Side-chain changes in a minibinder against a Caudoviricetes ferritin/DPS domain-containing protein

A tryptophan, with its broad indole ring, marked the helical site studied here on a ferritin/DPS domain-containing protein from Caudoviricetes. Phenylalanines, a second tryptophan and several polar and charged residues shared the site, which a 70-residue minibinder approached with its second and third helices. All structures and binding effects described here came from computation, not experiment.

Target sequence, possibly one domain of the protein: MVTIQEETAVKMRSLLASLTVFYQKTHVYHWDLVGRSFNQLHAFFEELYNEAVKNTDAVAERLRQANIRTNLSLTEAVRLSGVEDDVSAESDEEMVTDLIRSLAILTALQTEIFMEANDANDYVTADLMTQLTKQADFNSWFLTSWKENR

Starting binder sequence: SNKERAKELIKAVKELKKAGAKDQSQLEAILSFLESKYNDDEFDDDSPLNQFRLDMIANFVEEQIEKLAQ

Predicted structure:
Amino acid sequence: MVTIQEETAVKMRSLLASLTVFYQKTHVYHWDLVGRSFNQLHAFFEELYNEAVKNTDAVAERLRQANIRTNLSLTEAVRLSGVEDDVSAESDEEMVTDLIRSLAILTALQTEIFMEANDANDYVTADLMTQLTKQADFNSWFLTSWKENR
Amino acid sequence: SNKERAKELIKAVKELKKAGAKDQSQLEAILSFLESKYNDDEFDDDSPLNQFRLDMIANFVEEQIEKLAQ
């Protein structure tokens, strides 16, 4: 019964891929984190990648409601992702800067999907994108505030 | 405690919104976050993450108060 436009579904698979890469990047940063802010950022990165998993599930479940297979292998996730498969950041500040950039990439894609879904009267998909963007903006605000108040 | 800090910040954010602080959408996002977590008892511990979030919100609230005083 749920119908999603084909071009929007392509973007939703790209978002799913981008969240997958974001999850791995944030998880690696959680493992490799060092510095004076360890206790704060270690826990914050854990929350970020756990939230990314929940968001991945939400996007995948929406596609499945429209009878669209995800079939997203790790190779396909890297290929389709707007978020870069790069974990070369070493300092806490470099990690935070990279995560802020990654969140902006996610938000831009979510906005594109929102616009298309809204134009197609797919308000459930549009609402999901609003929820994901609210989370990304709030997390970006905290990371930006951390950088500014170091 | 983190629970008491959150309660005080909820009140402060509501007062800033009523007073016409410029960053209304950010204040609304903060209020929604604080009320959701407070009502779900997620501030009952003193975890470093909760302390981090409350510190950042407190700094933002203080900056908004200073901007209104100008």

Each variant was made from, and compared with, the best design up to that point, called the parent. Changed positions always belong to the binder.

1. With P to F at position 48 and F to L at position 60 in place, predicted binding was far weaker than for the parent. In helix 3, P48 had rested against target N39, and F60 against target W141. The variant could not be placed reliably on the target. Added bulk at 48 or the loss of a ring at 60 could each have been responsible, and the starting design remained the parent.

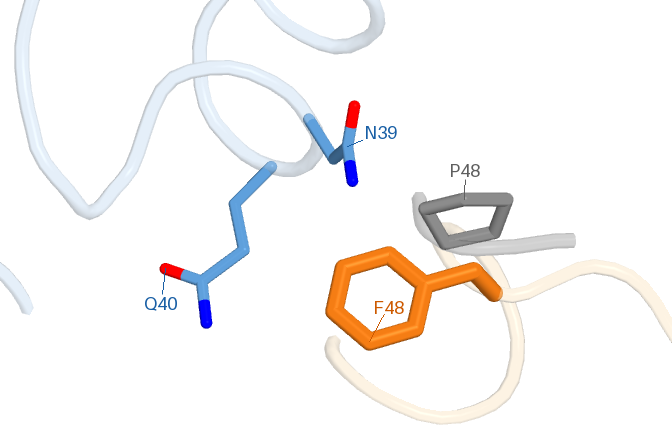
P to F at position 48 near target N39 and Q40, with the old side chain gray, the new one orange and target residues blue, as in all close-ups. Here and below, any dashes link polar atoms that lie close in one sampled model; the discussion ignores those that don't recur across predictions.

2. For F to D at position 60 alone, the computed binding outlook was strongly negative. The contact between F60 and target W141 gave way to a model with no dependable binding position. Aspartate is short, charged and costly to remove from water, so it was probably a poor substitute for a ring beside the indole. F60 was kept.

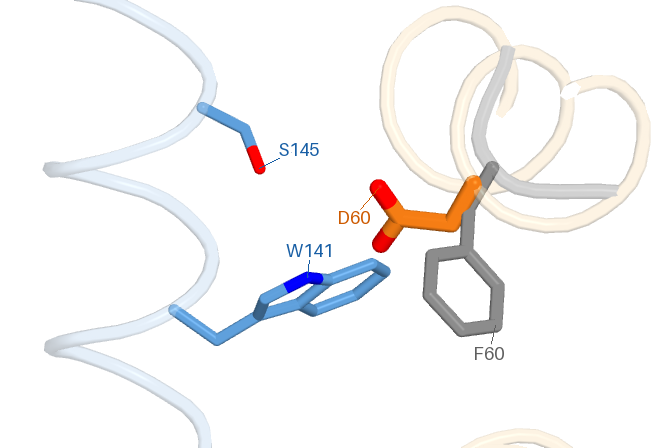
F to D at position 60 near target W141 and S145, with the variant laid onto the parent's pose.

3. The predicted effect of R to M at position 53 was highly favorable for binding. R53, in helix 3, had touched target F44 and F142 and formed a salt bridge with target E47. Methionine gave up the bridge, kept both phenylalanines and also reached target F138. In helix 2, binder E28 gained a salt bridge with target K134, and binder A29 met target D137. A flexible, uncharged chain apparently suited this aromatic cluster better than arginine did, even at the cost of an ion pair. This variant became the parent.

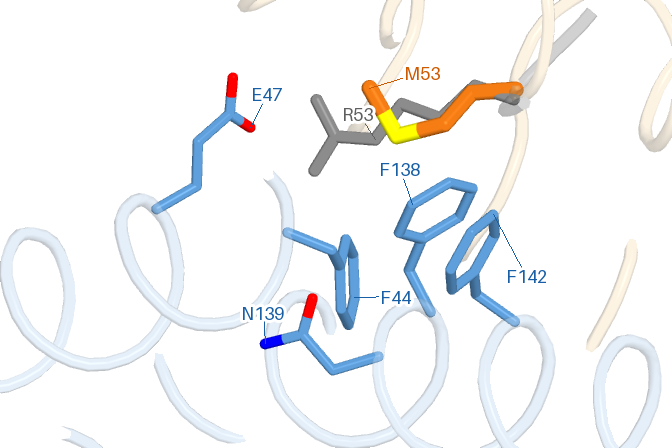
R to M at position 53 among target F44, E47, F138 and F142.

4. The variant with F to Y at position 33 and L to M at position 49 was severely impaired in modelled binding. In helix 2, Y33 touched target F138 as F33 had. In helix 3, M49 retained target A43 and F44 but exchanged E47 for Q40, while binder F52 lost target W146. Either the added hydroxyl or the longer, unbranched chain may have disturbed the fit, and neither change was kept.

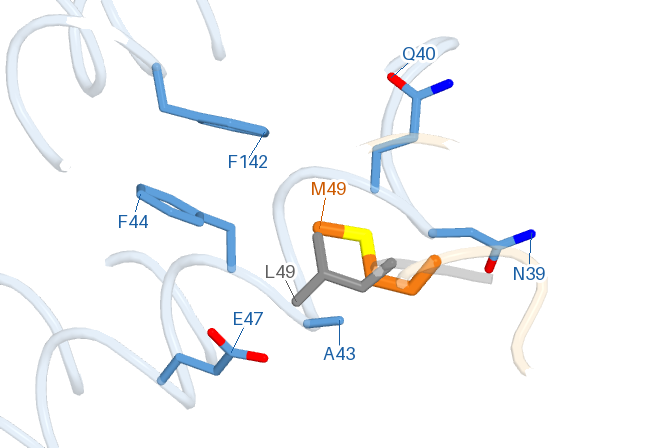
L to M at position 49 near target Q40, A43, F44 and E47.

5. Changing K to E at position 37 was predicted to weaken affinity greatly. In the parent, K37 of helix 2 formed a salt bridge with target E47, whereas the variant found no convincing placement. Reversing the charge presumably turned attraction to that glutamate into repulsion. Lysine was retained.

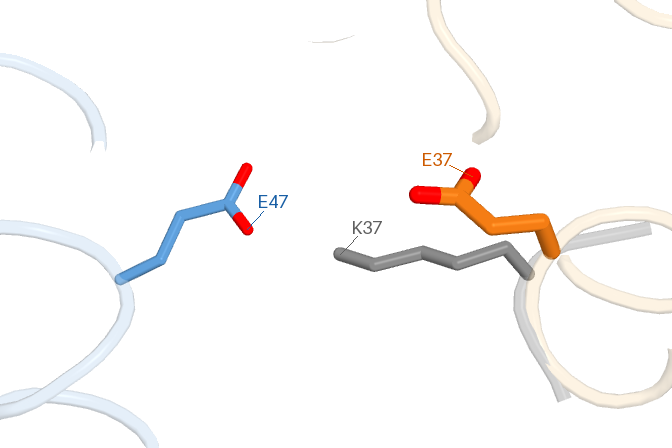
K to E at position 37 near target E47, with the variant laid onto the parent's pose.

6. With F to M at position 33 and F to L at position 52, binding was expected to be much weaker than for the parent. M33 still met target F138. F52, in helix 3, had lain against target Q40, F142 and W146, but the smaller leucine missed W146, and binder I57 also lost target F138. Removing both rings probably loosened the packing, although their shares could not be separated. The parent was unchanged.

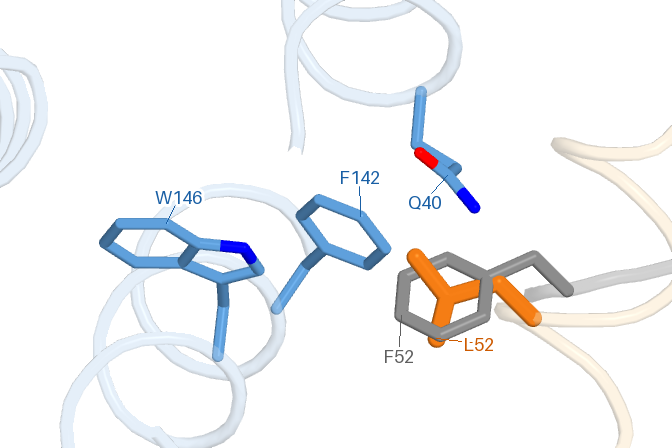
F to L at position 52 near target Q40, F142 and W146.

7. The modelled outlook for E to Y at position 28 together with I to V at position 30 was very poor. Both lay in helix 2, where E28 had paired with target K134 and I30 had touched target F138 and W141. The variant's position on the target was uncertain. Tyrosine could not supply the negative charge and valine offered less nonpolar surface, but this pair did not show which mattered. Both changes were discarded.

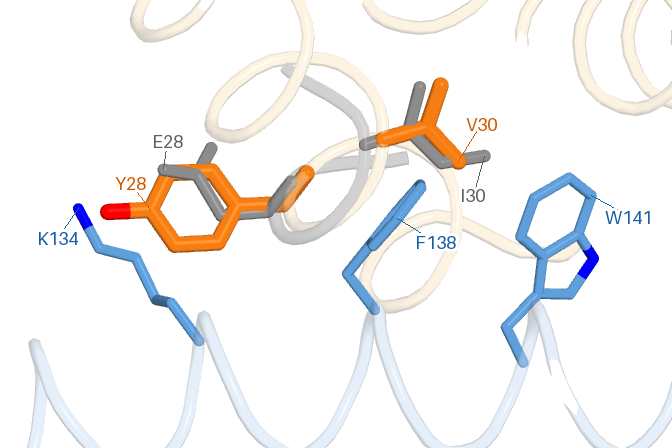
E to Y at position 28 and I to V at position 30 near target K134, F138 and W141.

8. The computed effect of F to I at position 33 was highly unfavorable. F33 had lain against target F138, and with isoleucine no trustworthy complex emerged. Because this change stood alone, it suggested that hydrophobicity was not enough here and that the reach and flat face of the ring mattered. F33 stayed.

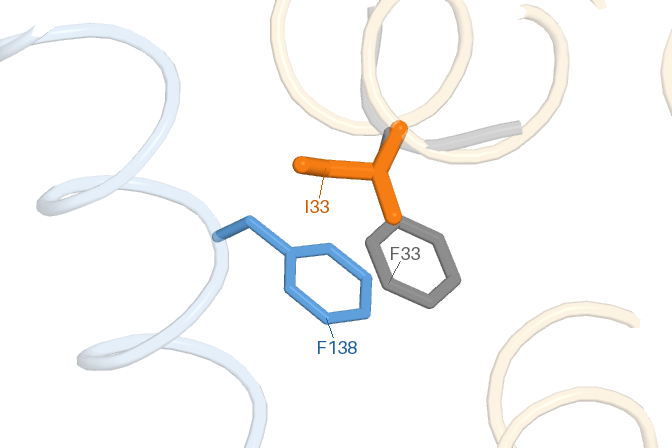
F to I at position 33 beside target F138.

9. In predicted binding, the variant with Q to D at position 26 was improved. This helix 2 residue touched target W141 both before and after, while binder M56 gained target W146. The shorter side chain may have let the binder settle slightly differently, although the contacts revealed no role for its charge. D26 was carried forward.

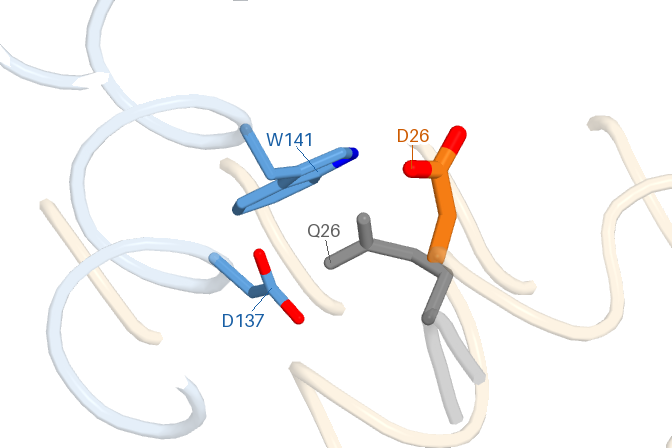
Q to D at position 26 near target D137 and W141.

10. Changing A to I at position 29 and E to K at position 63 raised the expected affinity. In helix 2, I29 met target D137 and F138 as alanine had, but with a larger nonpolar side chain. In helix 3, E63 had made no lasting target contact, whereas K63, a hydrogen-bond donor, bonded to target N149. Binder F52 lost target W146. Fuller packing, the new bond or both could have accounted for the gain, and the pair entered the parent.

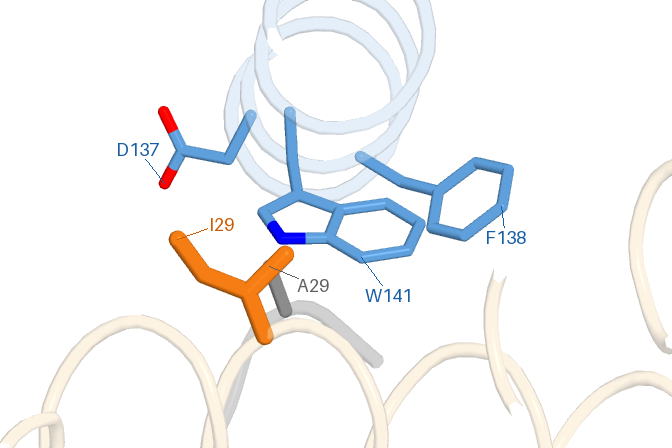
A to I at position 29 near target D137, F138 and W141.

11. With F to M at position 33 and K to Y at position 63, computed binding fell far below that of the parent. Methionine again preserved contact with target F138, but Y63 lost the hydrogen bond to target N149 and found no stable partner. The missing bond and the missing ring at 33 were both plausible causes. Neither change was adopted.

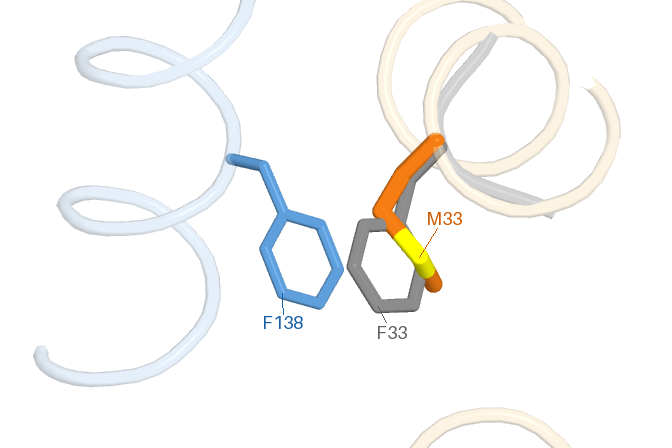
F to M at position 33 beside target F138.

12. For L to H at position 49, the predicted outlook was strongly negative. Leucine had covered target A43, F44 and E47. Histidine kept A43 and hydrogen-bonded to E47 but lost F44, and binder M53 lost target F138. A polar bond evidently did not compensate for reduced nonpolar contact with the phenylalanines, and L49 was kept.

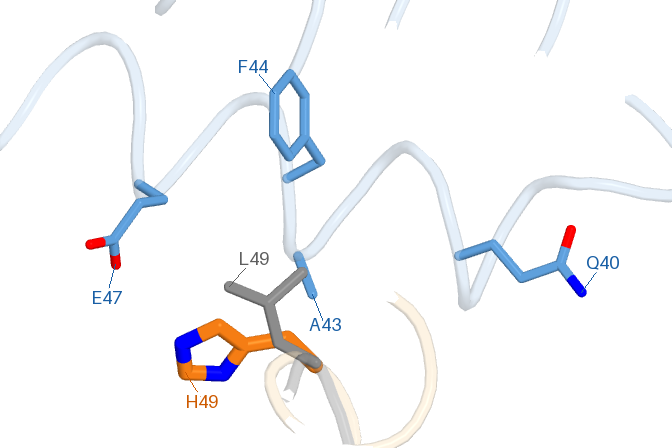
L to H at position 49 near target A43, F44 and E47.

13. The modelled effect of I to T at position 29 was roughly neutral. Threonine, also branched at the beta carbon but smaller and more polar, touched target D137 and F138 just as isoleucine had. A position bordering both a carboxylate and a ring seemed to accept either chemistry. Without a gain, I29 remained in the parent.

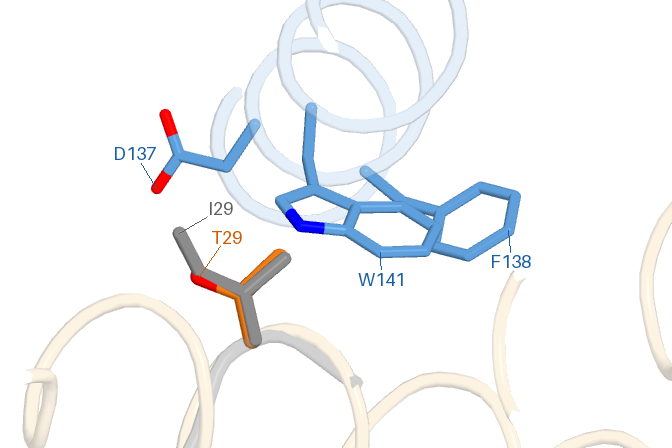
I to T at position 29 near target D137, F138 and W141.

14. The variant with F to L at position 33 was heavily impaired in predicted binding. Where F33 had met target F138, leucine left the binder without a well-defined position. As with isoleucine, a branched aliphatic chain appeared unable to stand in for the ring, and the parent was retained.

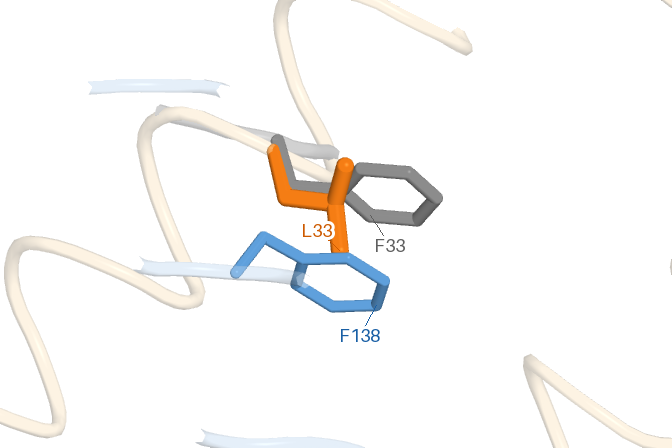
F to L at position 33 beside target F138, with the variant laid onto the parent's pose.

15. Changing D to F at position 26 sharply lowered the computed affinity. Phenylalanine still touched target W141, and binder I30 and F52 regained target F138 and W146, respectively. However, binder M56 lost W146, and binder K63 lost its hydrogen bond to target N149. The bulky ring may have shifted the whole binder, a reading consistent with the earlier preference for aspartate over the longer glutamine. D26 stayed.

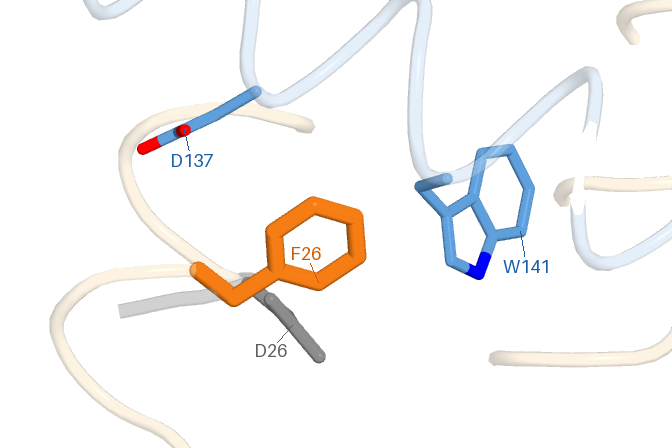
D to F at position 26 near target D137 and W141, with the parent laid onto the variant's pose.

16. With I to V at position 30 and N to Y at position 50, predicted binding was stronger than for the parent. V30 kept the contact with target W141, and position 50, in helix 3, had no persistent target contact before or after. The contacts therefore did not explain the gain. Valine was at least tolerable in this background, which hinted that the change at 28 had caused the loss in variant 7. Both changes were carried forward.

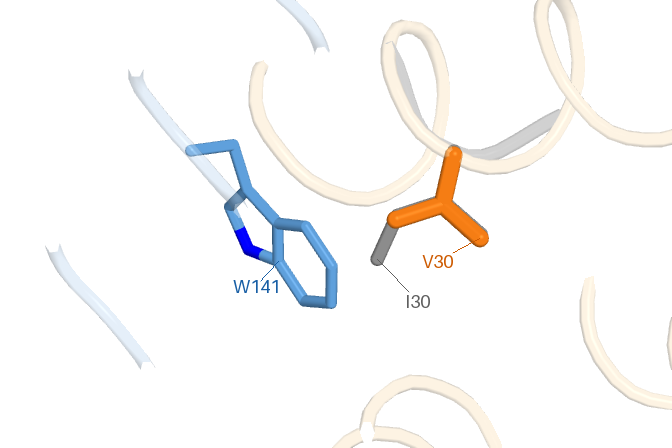
I to V at position 30 beside target W141.

17. The expected outlook for F to L at position 33 combined with M to N at position 53 was very poor. F33 had touched target F138, and M53 target F44 and F142, but the variant could not be positioned with any certainty. A short polar amide seemed ill suited to those rings, yet L33 alone had already caused a large predicted loss, so the cost of N53 remained unknown. The parent stood.

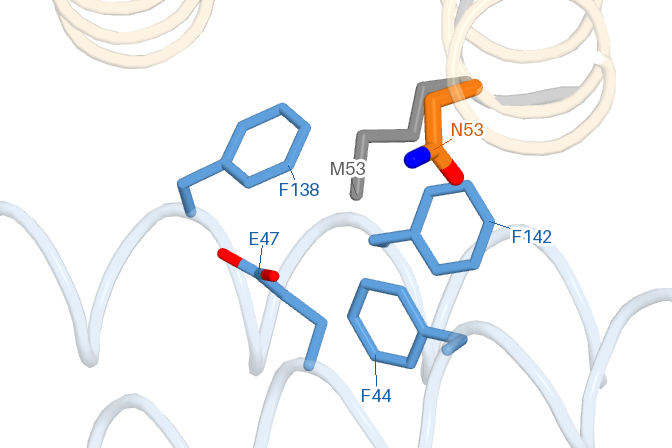
M to N at position 53 near target F44, E47, F138 and F142, with the variant laid onto the parent's pose.

The best design overall was variant 16, which carried D26, I29, V30, Y50, M53 and K63. Its interface was modelled with confidence, and its predicted binding was far stronger than that of the starting design.

Final binder sequence: SNKERAKELIKAVKELKKAGAKDQSDLEIVLSFLESKYNDDEFDDDSPLYQFMLDMIANFVEKQIEKLAQ

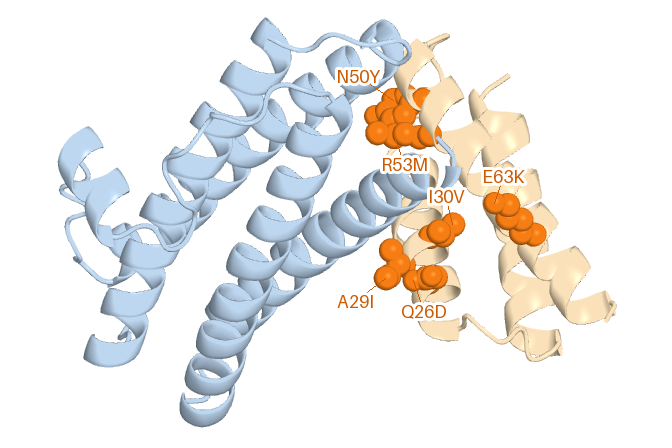
The final complex, with the target pale blue, the binder pale orange and the side chains that differ from the start as orange spheres.

Taken together, the predictions favored a largely nonpolar binder face over the target's aromatic residues. Its main elements were phenylalanine at 33 against target F138, phenylalanine at 60 against W141, leucine at 49 over A43, F44 and E47, and methionine at 53 against F44 and F142. Binder F52, M56, I57 and V30 completed this face. At its margins, the models preferred the short aspartate at 26 and accepted isoleucine or threonine at 29. Lysine at 63 offered a hydrogen bond to target N149, although its benefit, like those of V30 and Y50, was never isolated.

The predictions argued against replacing F33, since every variant that did so fared much worse. They also disfavored a charge in the aromatic region, whether aspartate at 60 or arginine at 53, along with histidine at 49, a bulky ring at 26 and glutamate in place of lysine at 37, near target E47.